# A nanobody against an archaeal tubulin/FtsZ-family protein

A methionine on a β-strand marks this site, offering a flexible, nonpolar side chain beside a helical stretch rich in glutamates. The target is a tubulin/FtsZ GTPase domain-containing protein from Candidatus Thermoplasmatota, and the binder is a 119-residue nanobody (VHH). All structures and binding outcomes here are predicted by computation, and none is measured.

Target sequence: MDVRVIGVGTLGRRMVVSLAKERKLKAQFVVVDDGDCDCCMTLTLDELKEAVPEILSADRVFILGALGGRTGTRAVEILIEHPAAASPRVEFYLVLPFAAESLRRRRAERLVARMKELGASVHLFDNEHLLRLNGHTTLRRAITIFPMRIQEAMYNFFRLSKETLEYEGFRLKDLDREIRLLEAVPAR

Starting nanobody: QVQLVESGGGLVQAGGSLRLSCAASGSISGRYRMGWYRQAPGKQRELVAAILSSGRTRYADSVKGRFTISRDNAKNTVYLQMNSLKPGDTAVYYCNLLYFGGGILDEYWGQGTQVTVSS

The predicted pose of the binder on its target:
């Protein structure tokens, strides 16, 4: 089974780099970012436009990133122009920006609405929910939670033990309290 | 399988020129990007120049106007003409091929060639 994991933009690149360094996932790792990356196959946005059919042709495709920024949002926009992006074998794991980033938030919301209209499989992680942790943790720690949850989803797909799962200096279990706090507070 | 064979590196005085070449062995059909990355000691590997099978080129800002990438399709070979070399261009230069034709997405690297620019 050919599996492809694609990181888009800065957050997507960081997640893919972290996953690839563990050497536990049998997947082809690709980064779409306009910066340099030493670790993985890297495409610019222009190169992505030419490679969409190949990018989406694996047996399972996971696209990881944050919306609202330039490169990550554009990469998702490019990908969903191809009909294969609506296939259930293609799954998007996307972090939404804080609501206070109003222009970025509105752009992200418009894109998500279009993705749902097209029938794409989208898993959303809303940074606005992290505000429920105010006073219980630091911002630096809080912003690792959703990238960690996305990496957890990758480990679950590959049936890997999450005991050694790390992201940016945190292990999954080091965030257990924060995760429980988020789950206990009702959405407003 | 594709193998990349690099040549043309060496020692040169600042202000001088070198021409790197990279020949791809094997059959390449479809869409691809060929190019050059470089890595100086203690630094991350960075793109220097790339050329797509369409003929479009891309350059790092630090080399624009000094370096020229070109391709000989009949020989499956890319060249990097490096002019006005500076000590900051000292690095190992790696040929890279990204192939994305025929439903295949693959990447190949050369072994690298040292370029040293003395002041």
């Amino acid at each position: 089974m050919d599996v492809r994991v694609i990181g888009v933009g800065t957050l997507g690149r960081r997640m893919v780099v972290s996953l690839a360094k563990e050497r536990k996932l049998k997947a082809q790792f690709v980064v779409v970012d306009d910066g340099d990356c030493d670790c993985c196959m890297t495409l610019t946005l222009d190169e992505l436009k030419e490679a969409v059919p190949e990018i989406l042709s694996a047996d399972r495709v996971f696209i990881l990133g944050a919306l609202g920024g330039r490169t990550g949002t554009r990469a998702v926009e490019i990908l969903i122009e191809h009909p294969a992006a609506a296939s259930p074998r293609v799954e998007f794991y996307l972090v939404l920006p804080f609501a206070a980033e109003s222009l970025r938030r509105r752009r992200a919301e418009r894109l998500v609405a279009r993705m749902k209209e097209l029938g794409a499989s989208v898993h959303l992680f809303d940074n606005e929910h992290l505000l429920r942790l105010n006073g219980h943790t630091t911002l630096r720690r809080a912003i690792t939670i959703f990238p960690m949850r996305i990496q957890e989803a990758m480990y679950n797909f590959f049936r890997l033990s999450k005991e050694t799962l790390e992201y940016e200096g945190f292990r999954l279990k080091d965030l257990d309290r924060e995760i429980r706090l988020l789950e206990a507070v009702p959405a407003r | 399988q594709v193998q990349l064979v690099e040549s043309g590196g060496g020692l040169v005085q600042a202000g001088g020129s070198l021409r790197l070449s990279c020949a791809a062995s094997g059959s390449i059909s479809g869409r691809y990007r060929m190019g050059w990355y470089r890595q100086a000691p203690g630094k991350q590997r960075e793109l220097v120049a790339a050329i797509l099978s369409s003929g479009r080129t891309r350059y790092a800002d630090s080399v624009k106007g000094r370096f020229t990438i070109s391709r000989d399709n009949a020989k499956n070979t890319v060249y990097l003409q490096m002019n006005s070399l500076k000590p900051g261009d000292t690095a190992v230069y790696y040929c890279n091929l990204l192939y994305f034709g025929g439903g295949i997405l693959d990447e190949y690297w050369g072994q690298g060639t040292q370029v040293t620019v003395s002041s």

Numbering runs sequentially along each chain, without an antibody scheme. Each trial mutates the best design so far, called the parent. Mutations are always in the binder.

In the starting model, the binder's CDR1 and CDR2 supply arginines: Arg31 pairs with target Glu54, Arg33 and Arg58 with target Glu47, and Arg56 with target Asp46. In CDR3, Leu98, Leu105 and Glu107 gather around target Met41, while Phe100 lies against the acidic helix.

## E107A

E107A is annotated as affinity-reducing in the prediction, and the parent stays. Binder Glu107 rests against target Met41, whereas the alanine variant has no reliable docked position. Alanine probably lacks the reach to cover the methionine.

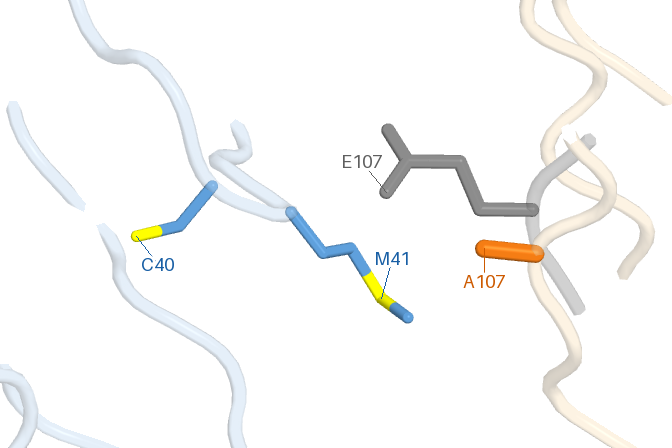
E107A beside target Cys40 and Met41, with the old side chain gray, the new one orange and target residues blue. In every panel, a dashed line is a polar contact in that particular model; the description keeps to bonds found in a majority of the models.

## L105E

The model rates L105E a regression from the parent, and it is dropped. Binder Leu105 nestles against target Arg4 and Met41, and its backbone hydrogen-bonds to target Gln28. With glutamate, the complex becomes uncertain. A salt bridge to Arg4 might seem possible, but a charged group is likely a poor substitute for leucine's nonpolar contact.

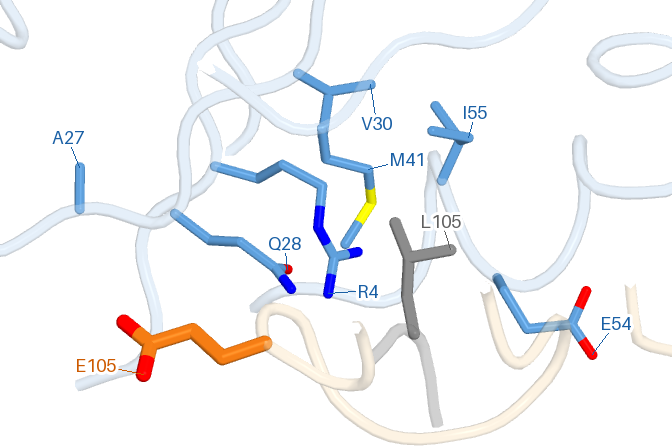
L105E overlaid on the parent's pose, near target Arg4, Gln28 and Met41.

## L98I and E107Q

With L98I and E107Q in place, the binder is predicted to bind more tightly, and this variant becomes the parent. The contacts stay the same: binder residue 98 meets target Met41 and Leu43, and residue 107 meets Met41. Glutamine keeps the length that alanine lacked while shedding a negative charge, which may suit this acidic surface. Isoleucine could also fit better, and the trial cannot separate the two effects.

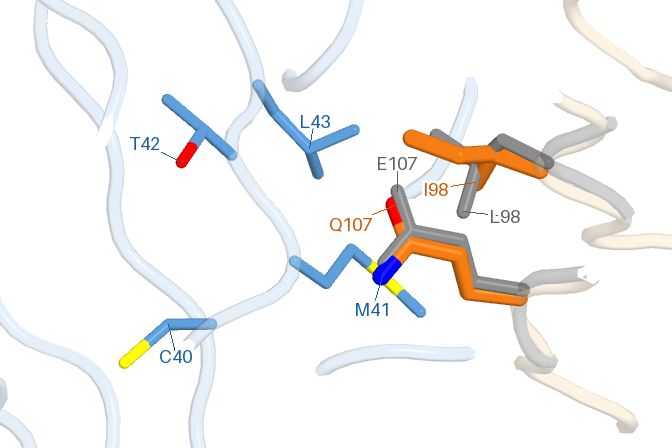
L98I and E107Q with target Met41, Thr42 and Leu43.

## F100G

Predicted affinity for F100G falls sharply, so the parent is kept. The ring of binder Phe100 lies across target Glu50, Ala51 and Glu54, and without it no dependable complex emerges. Alanine and the carbon stems of glutamates can form a shelf for an aromatic ring. Glycine presumably leaves that shelf bare and loosens the loop.

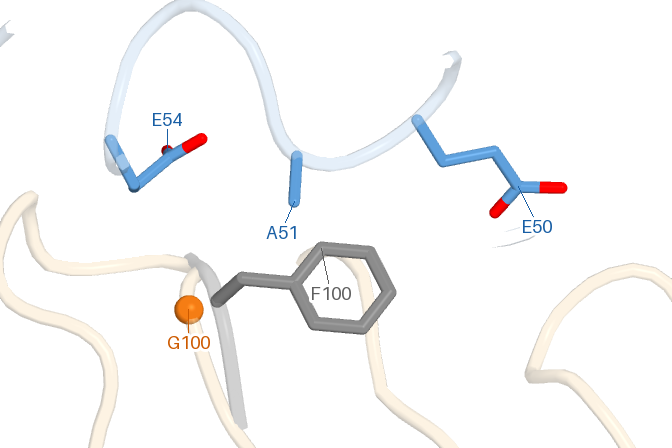
F100G overlaid on the parent's pose, with target Glu50, Ala51 and Glu54.

## L105K and Q107F

In silico, affinity with L105K and Q107F declines steeply, and both are discarded. In the parent, binder Leu105 contacts target Arg4, Met41 and Ile55, and Gln107 also leans on Met41. The variant cannot be placed with confidence. Lysine would bring a positive charge next to Arg4, and phenylalanine may crowd Met41; either could be responsible.

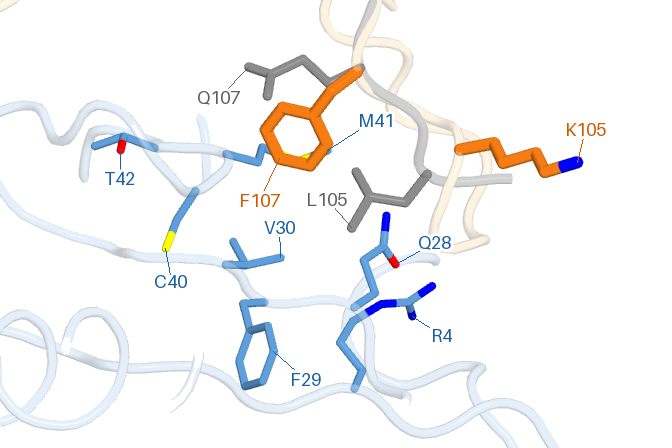
L105K and Q107F overlaid on the parent's pose, near target Arg4, Gln28 and Met41.

## F100K

The computed annotation for F100K is strongly affinity-reducing, and the parent stands. Lysine looks like a natural partner for target Glu50 and Glu54, yet the model finds no convincing arrangement once binder Phe100 is gone. Together with the glycine result, this suggests that a broad, flat surface matters more here than a complementary charge.

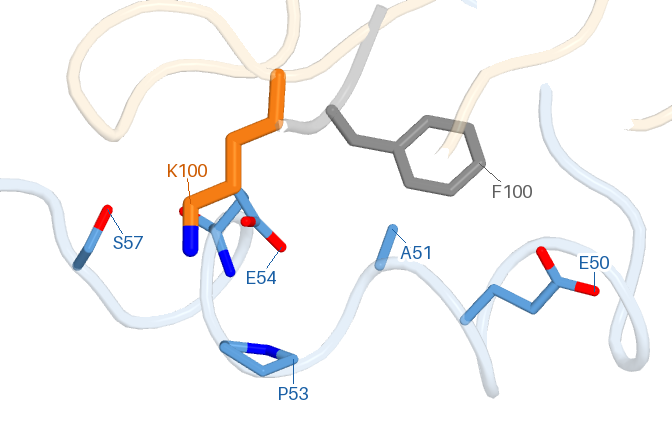
F100K overlaid on the parent's pose, near target Glu50, Ala51 and Glu54.

## L52H and D106H

L52H with D106H is a large predicted regression and is not kept. Binder Leu52, in CDR2, only grazes target Glu47 and Glu50, and binder Asp106 only brushes target Gln28 and Met41. The double histidine variant nevertheless docks unreliably. Such light contacts do not explain the loss, which may involve loop shape.

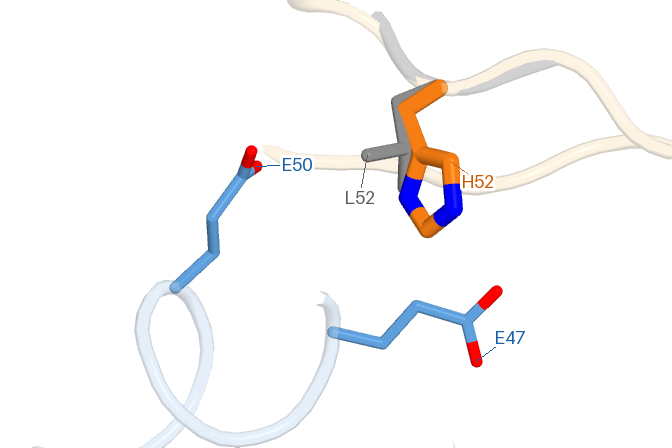
L52H overlaid on the parent's pose, with target Glu47 and Glu50.

## I98W and F100L

Once I98W and F100L are introduced, modelled binding is much looser, and the parent remains. Binder Ile98 sits against target Met41 and Leu43, with Phe100 on the neighboring helix; the variant's placement is unresolved. Tryptophan may be too large for the first spot, and leucine may cover too little of the second. Neither mutation is tested alone.

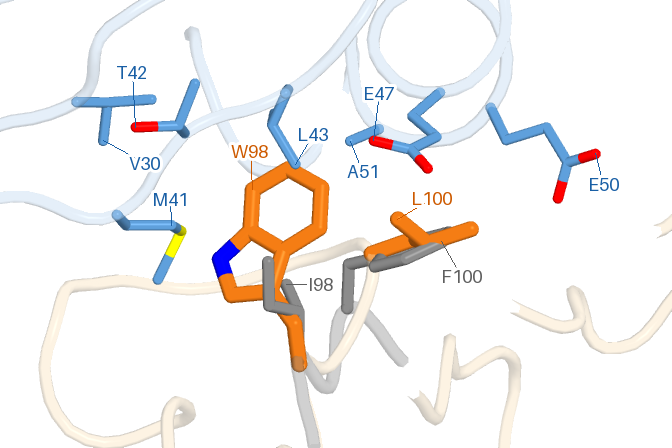
I98W and F100L overlaid on the parent's pose, near target Met41, Leu43, Glu50 and Ala51.

## I98M and D106H

Predicted affinity drops heavily with I98M and D106H, which are set aside. The model no longer settles on a binding mode. Methionine is nonpolar but more flexible than isoleucine, so it may fit less snugly against target Met41 and Leu43. However, D106H also appears in the previous losing pair with L52H and could account for the decline itself.

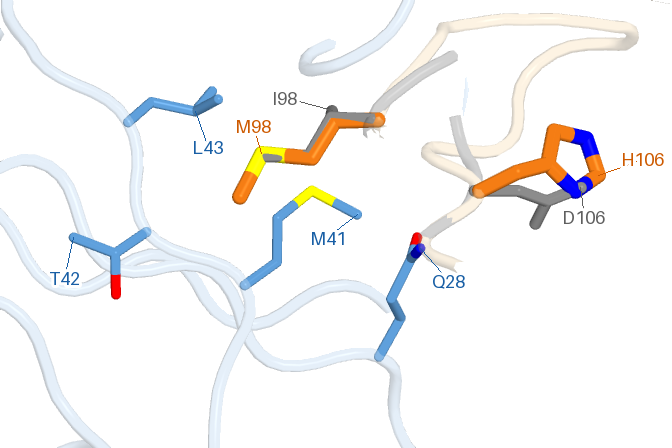
I98M and D106H overlaid on the parent's pose, with target Gln28, Met41 and Leu43.

## D106P

In silico, D106P falls far below the parent in affinity and is rejected. Binder Asp106 has only glancing contact with target Gln28 and Met41, but the proline variant has no trustworthy docked structure. Proline restricts the backbone and might disturb adjacent Leu105 and its hydrogen bond. If D106H is also harmful, aspartate may be helping to shape CDR3.

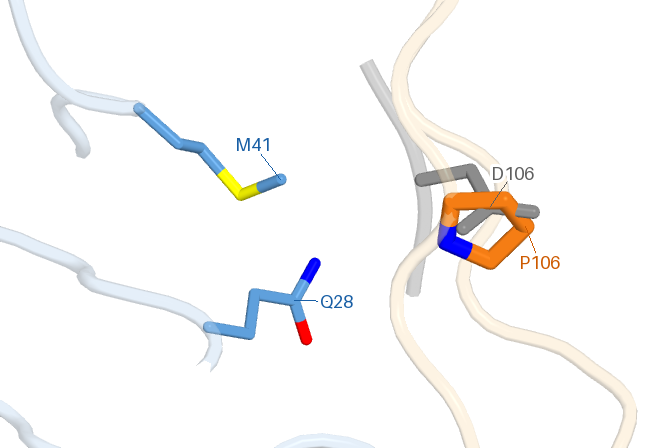
D106P with target Gln28 and Met41.

## R33Y and Q107N

R33Y with Q107N is annotated as strongly affinity-reducing in the model, leaving the parent unchanged. Binder Arg33 hydrogen-bonds to the backbone of target Thr42, and both lies against and forms a salt bridge with target Glu47. The variant's position is uncertain. Tyrosine cannot replace the charge pairing, while asparagine shortens the side chain facing target Met41, so both may contribute.

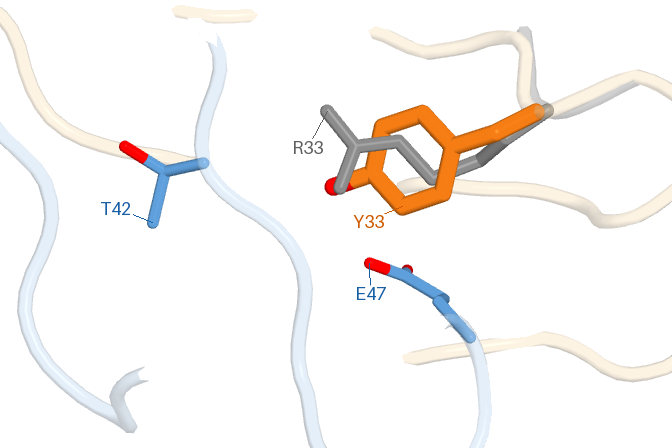
R33Y overlaid on the parent's pose, with target Thr42 and Glu47.

## R31I and I104V

The prediction for R31I with I104V is a regression, and neither is carried forward. Binder Arg31 hydrogen-bonds to the backbone of target Glu50 and forms a salt bridge with target Glu54. Isoleucine loses both interactions and merely skims Glu50. Binder residue 104 stays in faint contact with Glu54, making the lost arginine the likelier cause, though it is not isolated.

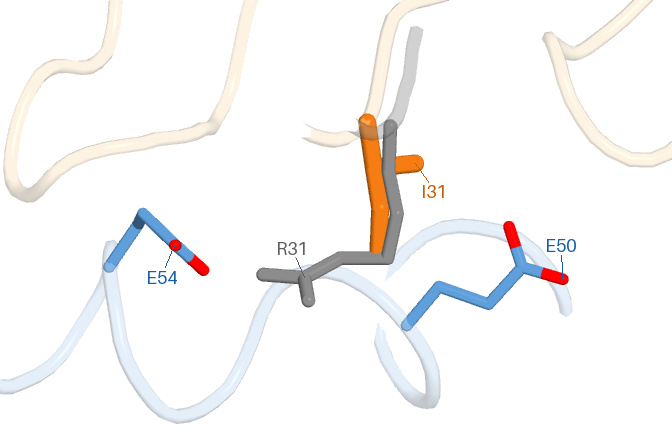
R31I with target Glu50 and Glu54.

## G101Y and I104R

With G101Y and I104R, the binder is expected to bind much more tightly, and the variant becomes the parent. Both positions only graze target Glu54, before and after.

The gains appear elsewhere. The backbone of binder Gly103 now hydrogen-bonds to Glu54, the backbone of framework Leu47 bonds to target Asp36, and binder Leu105 adds packing against target Gln28. Replacing glycine may steady CDR3, and arginine adds positive charge near an acidic patch. The credit belongs to the pair.

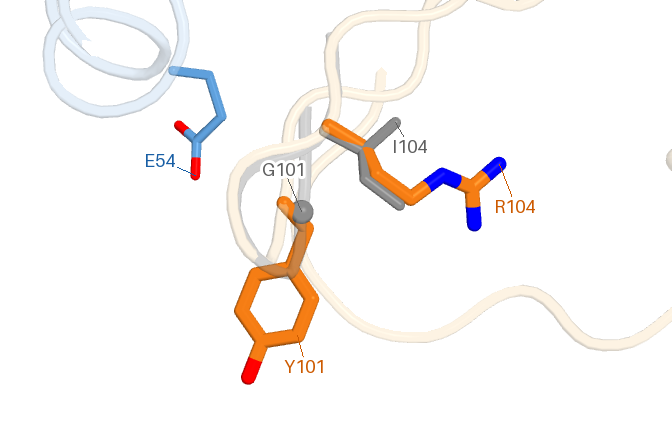
G101Y and I104R with target Glu54.

## L105Y and Q107V

Predicted affinity goes down markedly for L105Y with Q107V, and the parent is retained. Binder Leu105 fits among target Arg4, Gln28 and Met41, with Gln107 alongside the methionine. No clear binding mode survives the changes. Tyrosine may overfill the leucine's niche, and short, branched valine may fail to reach Met41.

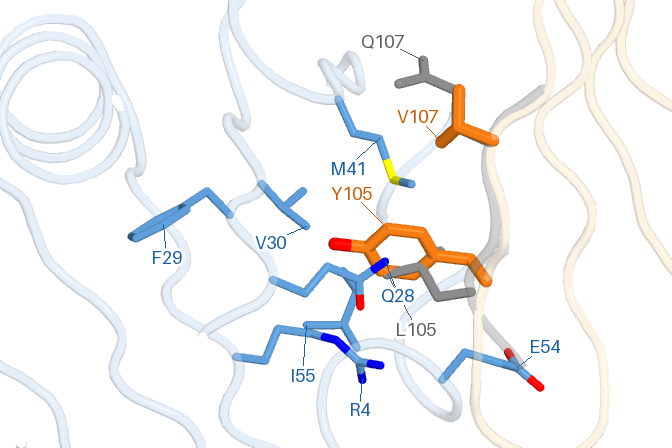
L105Y and Q107V overlaid on the parent's pose, near target Arg4, Gln28 and Met41.

## R56P

In silico, R56P improves affinity and becomes the parent. Binder Arg56 forms a salt bridge with target Asp46, whereas proline makes no persistent target contact, so the contacts do not explain the gain. Exposed salt bridges often contribute little because water competes for both charges, and proline may hold CDR2 in a useful shape.

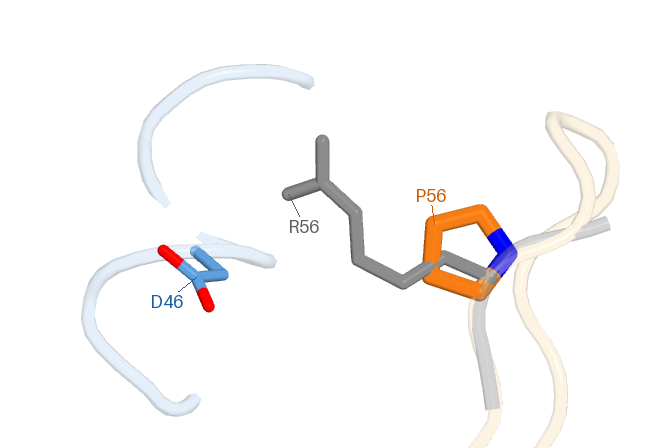
R56P with target Asp46.

## L52K and R58K

The computed annotation for L52K with R58K is strongly affinity-reducing, and the pair is dropped. In the parent, binder Leu52 rests on target Glu47, while binder Arg58 forms a salt bridge with that glutamate and lies against target Thr44. The variant docks ambiguously despite its extra positive charge. Lysine may reproduce neither leucine's packing nor arginine's flat, multipoint hydrogen bonding.

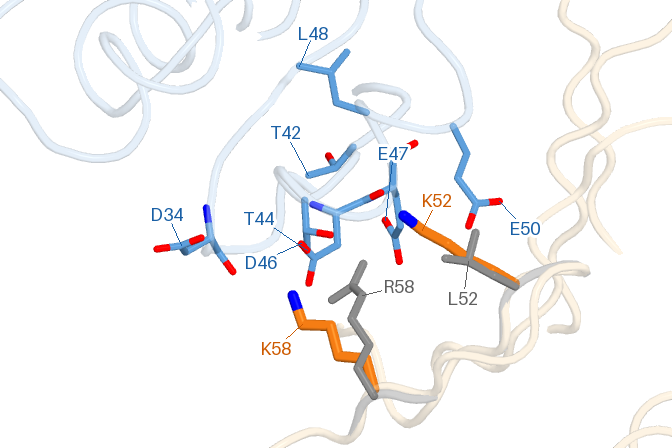
R58K and L52K overlaid on the parent's pose, near target Thr44, Glu47 and Glu50.

## R104M and D106H

R104M with D106H is modelled as a large regression and is not adopted. Both positions remain peripheral: Met104 brushes target Arg4 and Glu54, and His106 brushes target Gln28 and Met41.

Binder Leu52 gains contact with target Glu50, but binder Gly102 and Gly103 lose their backbone hydrogen bonds to Glu54, and Leu105 loses its packing against Gln28. This suggests that marginal residues help position CDR3, although either mutation could cause the shift.

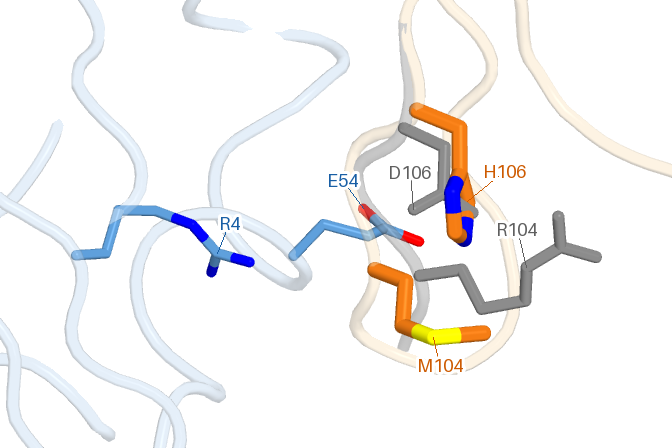
R104M and D106H with target Arg4 and Glu54.

## L52Y and L105V

With L52Y and L105V in place, predicted binding is far weaker, and the parent stays. Binder Leu52 contacts target Glu47, and Leu105 spans target Arg4, Gln28, Met41 and Ile55. The model cannot position the variant reliably. Valine may underfill that niche, and tyrosine may crowd the arginines around Glu47; their effects are not separated.

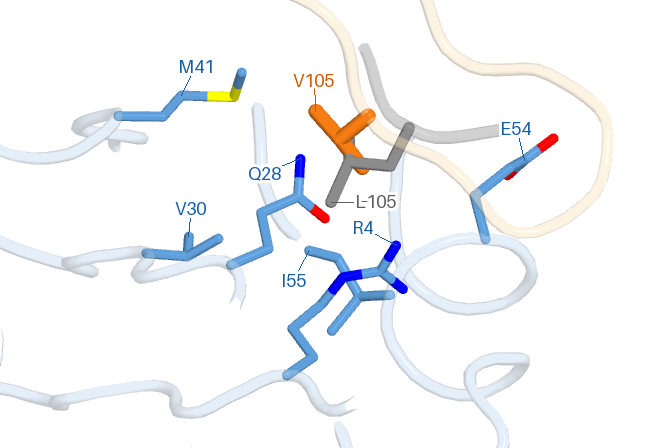
L105V with target Arg4, Gln28, Met41 and Ile55.

## The resulting design

The best design overall carries R56P, L98I, G101Y, I104R and E107Q. Its predicted binding is far better than that of the starting nanobody, and its interface is modelled with confidence.

Final sequence: QVQLVESGGGLVQAGGSLRLSCAASGSISGRYRMGWYRQAPGKQRELVAAILSSGPTRYADSVKGRFTISRDNAKNTVYLQMNSLKPGDTAVYYCNLIYFYGGRLDQYWGQGTQVTVSS

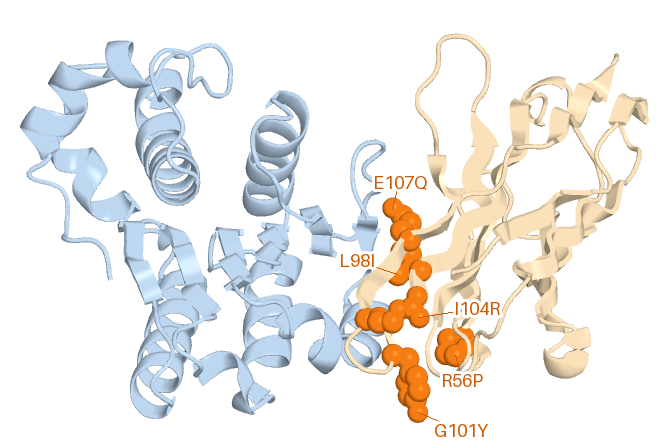
The whole final complex, with the target pale blue, the binder pale orange and side chains that differ from the start as orange spheres.

## What the target wants

Around target Met41, the predictions favor closely fitting side chains: isoleucine at binder position 98, leucine at 105 and glutamine at 107. Every variant that replaces Leu105 fares worse, although only the glutamate is tested alone.

On the acidic helix, they favor the aromatic ring of binder Phe100, with Arg31 pairing to target Glu54 and Arg33 and Arg58 pairing to target Glu47. Binder Leu52 is best retained beside Glu47. Support for these arginines and Leu52 comes from contacts and paired mutations.

Loop shape also appears to count. The predictions favor Tyr101 together with Arg104, in a CDR3 whose Gly102 and Gly103 backbone bonds to target Glu54. They also prefer Pro56 to the salt bridge with target Asp46.

The changes to avoid are trading Phe100 or Leu105 for a charge, trimming residue 107 to alanine, and replacing Asp106 with proline or, probably, histidine. Positive charge alone does not secure better predicted binding to this acidic site.